The target, a bacterial VOC family protein, has the sequence: MIEPIGIYHIGIPVDDLDRAEGFYTKVLGMKVAARIGESGARLVRLKCGDADVVLFQRPRPLRRNTLQEDGIAHQAFEVAPETFDEAVAFLKSQGYYHEGPVVRPSGRAVYFFDSEGNYQQLHASQ

The starting binder, an antibody Fv, has the sequence: VH: EVQLVESGGGLVQPGGSLKLSCAASGFTFRSNFMNWVRQAPGKGLEWVARILSKFFGYDTYYADSVKDRFTISRDDSKNTAYLQMNNLKTEDTAVYYCARINVPYGFREDYWGQGTLVTVSS VL: QTVVTQEPSLTVSPGGTVTLTCGSSTGAVTGSNPVNWVQQKPGQAPRGLIGSTNNRLSGTPARFSGSLLGGKAALTLSGVQPEDEAEYYCLLGSSDHRVFGGGTKLTVL

Predicted starting complex, target first:
């Protein structure tokens, strides 16, 4: 039996690594921990709480909007409950497409897209 | 087969009221956002209103040009969306389309009705 | 107030390639601003072509492709056919305010 003790990192494929780094640092407030690799295999590691977010540039663009055919894969980033309304207001102020907020038994959530068209969620526990 | 059928258009005087209906079939209506889009004669498309699904609390949104005069609503038990139009103006004259417009995480299809003509004239 | 800008008209020969653009007054269009493309032929109801910036909807011919280009959304037609003569609208904006562009009339000569 395999028994994971946590998430070490998540990997997010991107078309433009510099644009994506800008989004994850300036919009989502993450800090760069490392930039690794060579041309054609570059990645950026970001700190997000106890886990890392790893952005990697793919050699071919993904069809981001075909995720509908394979289900809607996404990550949910936790934010402090007292900051959730400000986060939603920020998405609106930037003109970003979003859906929600919605209320769930686990808390509140809002759905949006990063600069690369990857589907994301902000979650605030109740 | 998916169908969106608008009804309720017609001739009305300025200041009058009209209620449009959009009957949907062939897809899971209750899970979808619904839109009204209008097109004045010889003009482009103008988004008018959007109503979200029950999951999103049936939230409604309006273009500034119709805010406070138009009300979008839905009845999921009848698979029908509505547009209540009050205090109509001559600039509201248009073909009104009901539409299910693809959302980023939805199915790879859009659905558009054939439209219903609303004429606001003295 | 958001203004969405498209070329008013473009002309292309059959078999040619043409790119239509869709810009926003609020800034660069990125993956955070998913764009819908809608086709309308004379006397007909609108028809969706592209959702979520680059996702061809069911029934959309492969010669249509969506992309991001120079801070705008782009619709590229490669190998244009006479039946592609139509008006093309882009739609973008947040969930609480959607805006159509003014439309591009594509003439196929």

Binder residues carry the prefix H: (heavy chain) or L: (light chain), and target residues carry none. Numbering is sequential along each chain.

The site centers on two target segments, the loop from Gly95 to Arg104 and the stretch from Tyr111 to Tyr119. They offer aromatic side chains, acidic groups and exposed backbone. Each round compares a variant with the reference, the best design so far. All structures and binding effects described here are computed, not measured.

Round 1 makes L:Ser95Lys in CDR-L3, where the serine hydrogen-bonds to the backbone of His98. In this variant, predicted binding is far weaker than in the reference. The complex cannot be modelled reliably, but a long, charged side chain plausibly fits poorly so near the target's main chain.

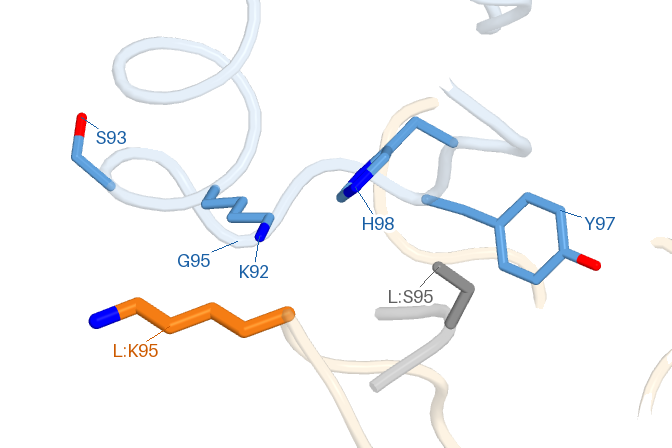
L:Ser95Lys is overlaid on the reference pose near Gly95, Tyr97 and His98, with the old side chain gray, the new one orange and target residues blue. Here and below, any dashes link polar atoms that lie close in one sampled model; the text follows the consensus of the predictions, so the two can differ.

Round 2 makes L:Gly31Lys in CDR-L1, where the glycine shares a backbone hydrogen bond with Ser115. The substitution is predicted to yield a looser binder. The new contacts are uncertain. This close approach may depend on glycine's small size or unusual backbone freedom.

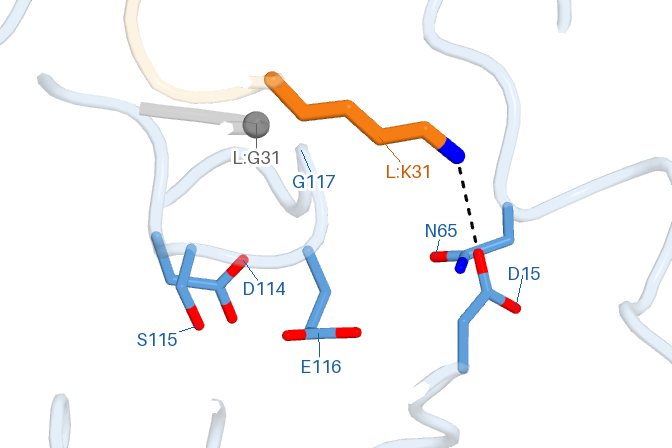
L:Gly31Lys is shown with Asp114, Ser115, Glu116 and Gly117.

Round 3 combines H:Phe56Gln + L:Pro34Glu. The CDR-H2 phenylalanine lies against Glu99, Gly100 and Val102, and the CDR-L1 proline against Tyr97 and Phe113. With this pair, the binder is expected to rank far below the reference. No dependable pose emerges. Both substitutions put polar groups where nonpolar rings were packed, so either could be responsible.

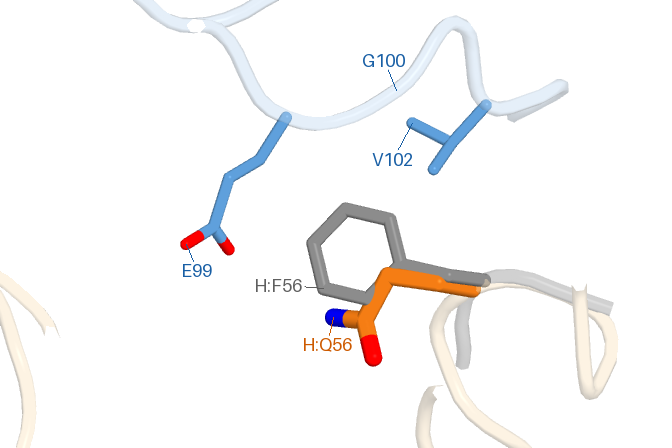
H:Phe56Gln is overlaid on the reference pose beside Glu99, Gly100 and Val102.

Round 4 makes L:Ser94Tyr in CDR-L3, where the serine only grazes Tyr96, Tyr97 and His98. With it applied, predicted binding is enhanced, and the variant becomes the reference. The tyrosine rests on Gly95, while neighboring L:Ser95 trades its hydrogen bond to His98 for packing and a backbone bond with Gly95. The larger ring probably fills unused space and resettles the loop.

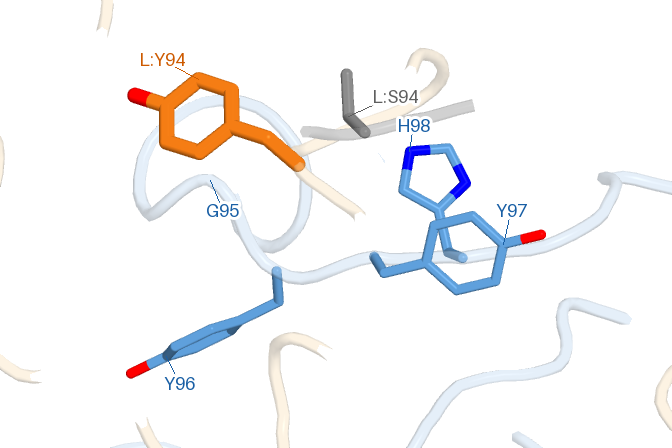
L:Ser94Tyr is shown with the target loop from Gly95 to His98.

Round 5 makes L:Ser95Thr, replacing the serine that now engages Gly95. This makes essentially no difference to predicted binding, and the reference stays. Threonine hydrogen-bonds to Tyr96 and His98 and packs against the latter, but H:Arg50, L:Ser32 and L:Pro34 lose contacts with Tyr97. A small hydroxyl side chain seems acceptable here, with gains and losses cancelling.

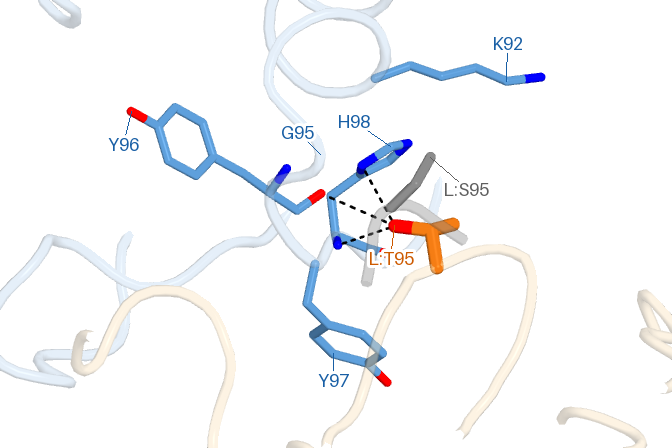
L:Ser95Thr is shown with Gly95, Tyr96, Tyr97 and His98.

Round 6 makes L:Gly31Glu at the glycine bonded to the Ser115 backbone. In this variant, the computed association is far weaker than in the reference. The binder's placement is uncertain. Beyond the loss of glycine, repulsion from Asp114 and Glu116 could explain why glutamate fares worse than lysine.

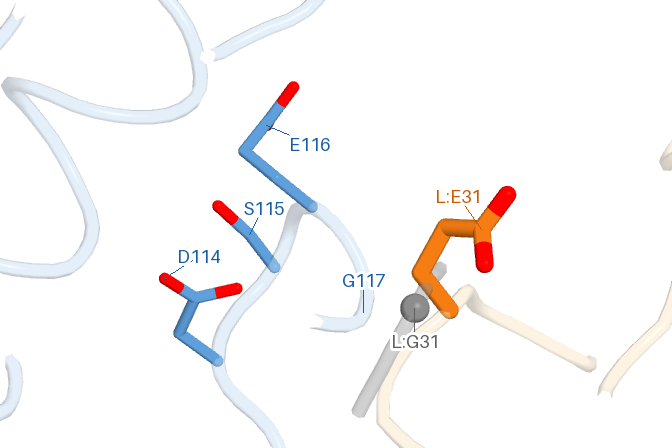
L:Gly31Glu is shown with Asp114, Ser115 and Glu116.

Round 7 makes H:Phe55Ser in CDR-H2, removing a ring that lies against Arg104 and Tyr111. The substitution yields a binder predicted to match the reference and is not kept. The serine's backbone hydrogen-bonds to Arg104, and L:Asp96 gains a salt bridge with Lys92. These polar contacts may offset the lost packing.

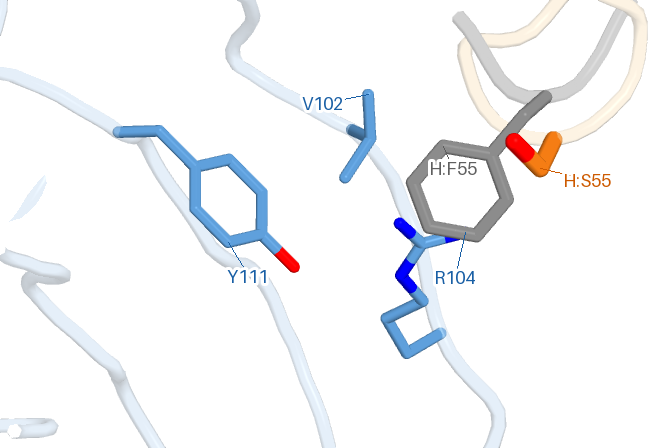
H:Phe55Ser is shown with Val102, Arg104 and Tyr111.

Round 8 makes H:Tyr105Ala in CDR-H3. In the current reference, this tyrosine only brushes Tyr111. With alanine, the binder is expected to rank alongside the reference, which is retained. The alanine makes only marginal contact with Thr66, and some light-chain contacts with Thr66 and Gly95 lapse. The ring apparently contributes little in this setting.

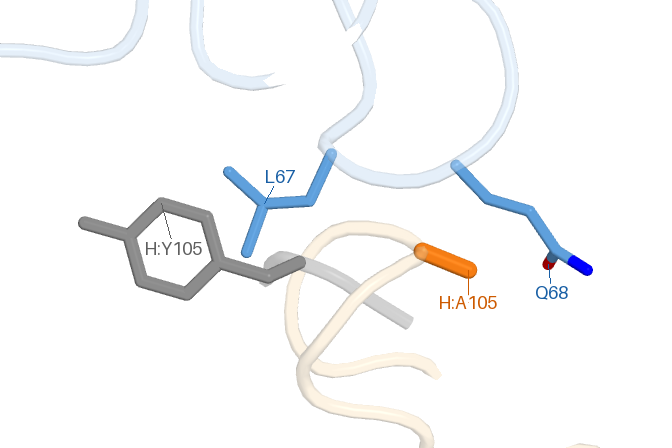
H:Tyr105Ala is shown near Leu67 and Gln68, with the earlier binder overlaid on the new pose.

Round 9 combines H:Phe33His + L:Ser32Ala. The CDR-H1 phenylalanine touches Glu99. The CDR-L1 serine sits against Tyr96, pairs its backbone with those of Tyr97 and Asp114, and directs its hydroxyl to the main chain from Phe113 to Ser115. With both applied, predicted binding is enhanced, and the pair enters the reference.

Histidine hydrogen-bonds to Glu99, plausibly suiting a carboxylate better than a phenyl ring does. Alanine keeps the packing and backbone pairing, suggesting that the hydroxyl is dispensable. Neither substitution is tested alone, so the credit cannot be assigned.

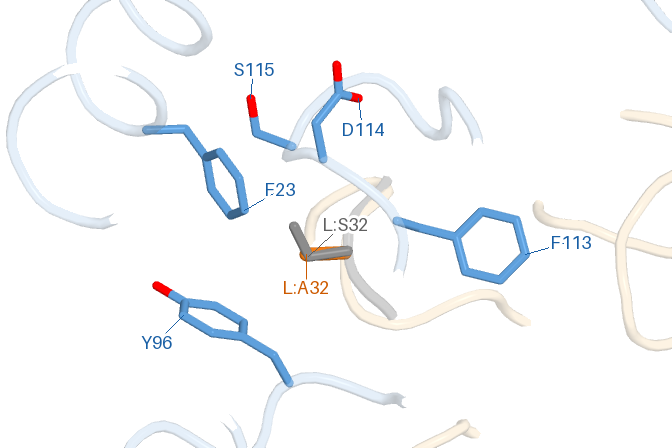
L:Ser32Ala is shown with Tyr96, Phe113, Asp114 and Ser115.

Round 10 applies H:Phe55Ser to this reference, whose phenylalanine contacts Arg104 and Tyr111 and already bonds to Arg104 through its backbone. The substitution is predicted to improve binding, and it is carried forward. Serine keeps the hydrogen bond and gives up the packing, so the contacts do not explain the gain. Comparison with round 7 suggests that a substitution's value depends on the surrounding sequence.

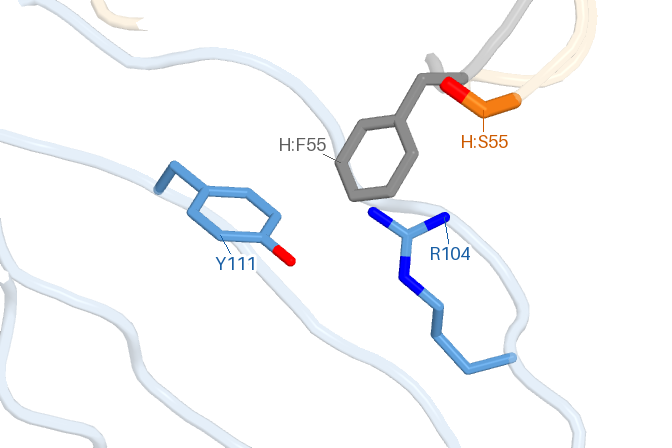
H:Phe55Ser is shown with Arg104 and Tyr111.

Round 11 combines L:Arg56Tyr + L:Arg98His. The first arginine, in CDR-L2, has no lasting target contact, and the second, in CDR-L3, just reaches Tyr97. In this variant, modelled binding is about as strong as in the reference, which stands. Tyrosine meets Arg63 and histidine lies against Tyr97, but these contacts may be too peripheral to matter.

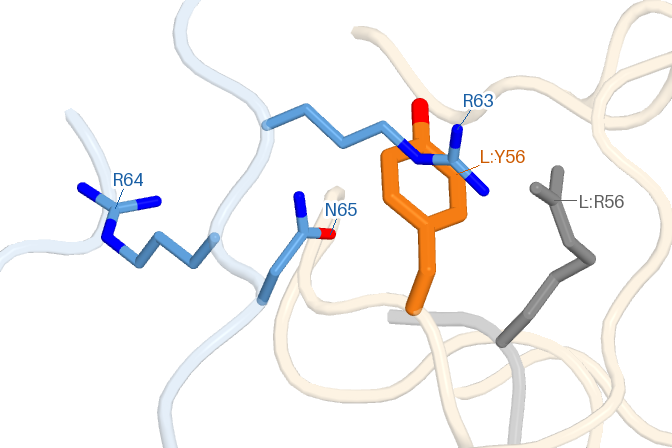
L:Arg56Tyr is shown with Arg63, Arg64 and Asn65.

Round 12 makes L:Gly31Ala, adding a methyl group beside the backbone bond to Ser115. This is predicted to yield a much looser binder. The bond survives and alanine touches Glu116, so the contacts alone do not account for the loss. Since lysine, glutamate and alanine all fall short, the loop may need a conformation that favors glycine.

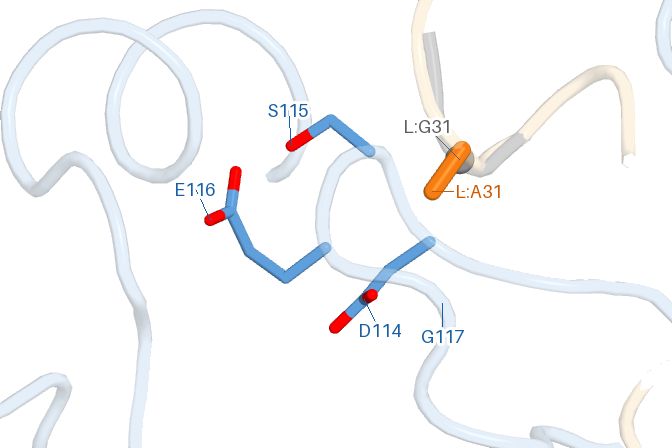
L:Gly31Ala is shown with Ser115, Glu116 and Gly117.

Round 13 makes H:Gly57Asn at a CDR-H2 position with no persistent target contact. This leaves computed binding about the same, and it is not adopted. Asparagine skims Pro101 and Val102, while CDR-L3 contacts shift around Gly95 and His98. This glycine seems to lie at the rim, with room for a side chain.

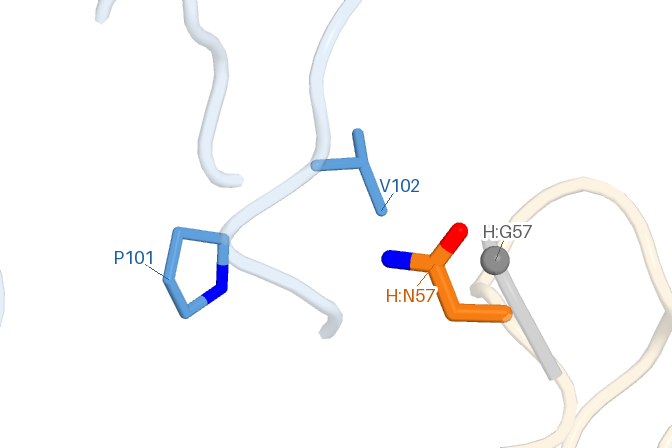
H:Gly57Asn is shown with Pro101 and Val102.

Round 14 makes L:Ala32Tyr, where alanine sits against Tyr96 and pairs with the backbones of Tyr97 and Asp114. With it applied, expected binding is greatly reduced. The ring reaches Phe23, Tyr96, Asp114 and Ser115, but the backbone pairing disappears and L:Thr30 leaves Arg19 and Ser115. The added bulk probably wedges CDR-L1 away from the target.

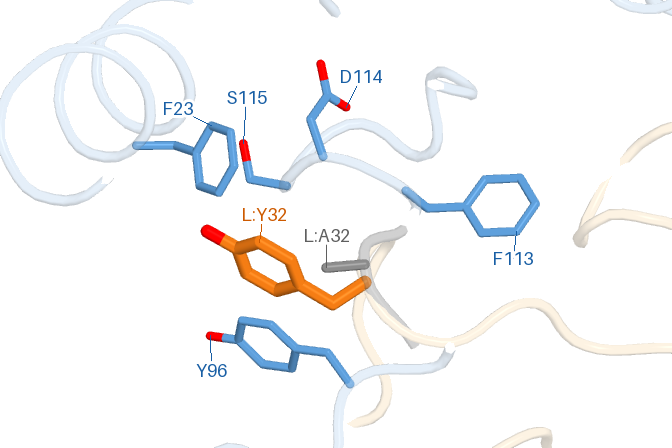
L:Ala32Tyr is shown with Phe23, Tyr96, Asp114 and Ser115.

Round 15 makes L:Pro34Phe, replacing the proline that rests on Tyr97 and Phe113. This is predicted to impair binding severely. Phenylalanine touches the same residues, but adjacent L:Asn33 loses its hydrogen bond to the Gly95 backbone. Proline's compact, rigid ring may hold the loop in shape, a reading also consistent with round 3.

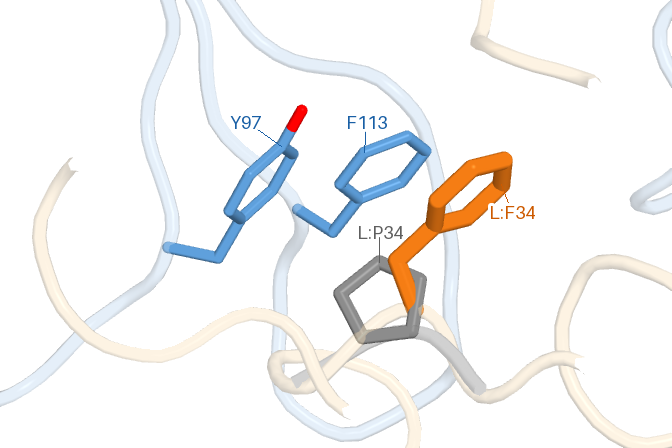
L:Pro34Phe is shown with Tyr97 and Phe113.

The best design overall is that of round 10, carrying H:Phe33His + H:Phe55Ser + L:Ser32Ala + L:Ser94Tyr. It is predicted to bind far better than the start, and its interface is modelled with confidence.

Its sequence is: VH: EVQLVESGGGLVQPGGSLKLSCAASGFTFRSNHMNWVRQAPGKGLEWVARILSKSFGYDTYYADSVKDRFTISRDDSKNTAYLQMNNLKTEDTAVYYCARINVPYGFREDYWGQGTLVTVSS VL: QTVVTQEPSLTVSPGGTVTLTCGSSTGAVTGANPVNWVQQKPGQAPRGLIGSTNNRLSGTPARFSGSLLGGKAALTLSGVQPEDEAEYYCLLGYSDHRVFGGGTKLTVL

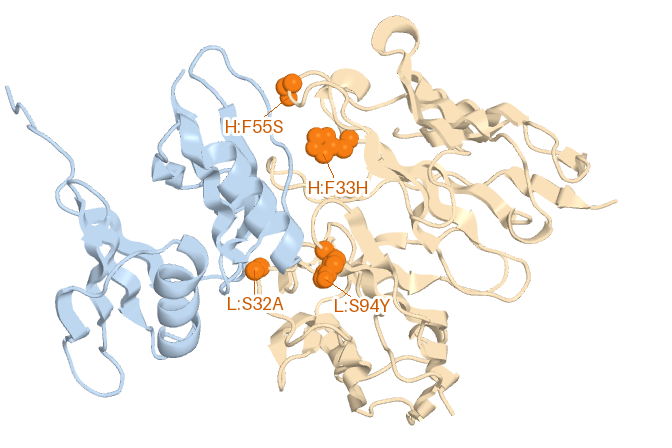
The final complex is shown with the target pale blue, the binder pale orange and side chains that differ from the start as orange spheres.

For this target, the predictions favor a compact CDR-L1 lying backbone to backbone with Tyr97, Asp114 and Ser115. That means glycine at L:31, a small residue such as alanine at L:32, and proline at L:34. In CDR-L3, they favor tyrosine at L:94 over Gly95, with serine or threonine at L:95.

In the favored heavy chain, H:Arg50 bonds to Tyr97 and forms a salt bridge with Glu99, while H:Phe56 and H:Pro104 supply nonpolar packing. Histidine at H:33 is supported only together with alanine at L:32, and serine at H:55 helps only in the design carrying that pair. The predictions argue against any side chain at L:31, bulky rings at L:32 or L:34, and lysine at L:95.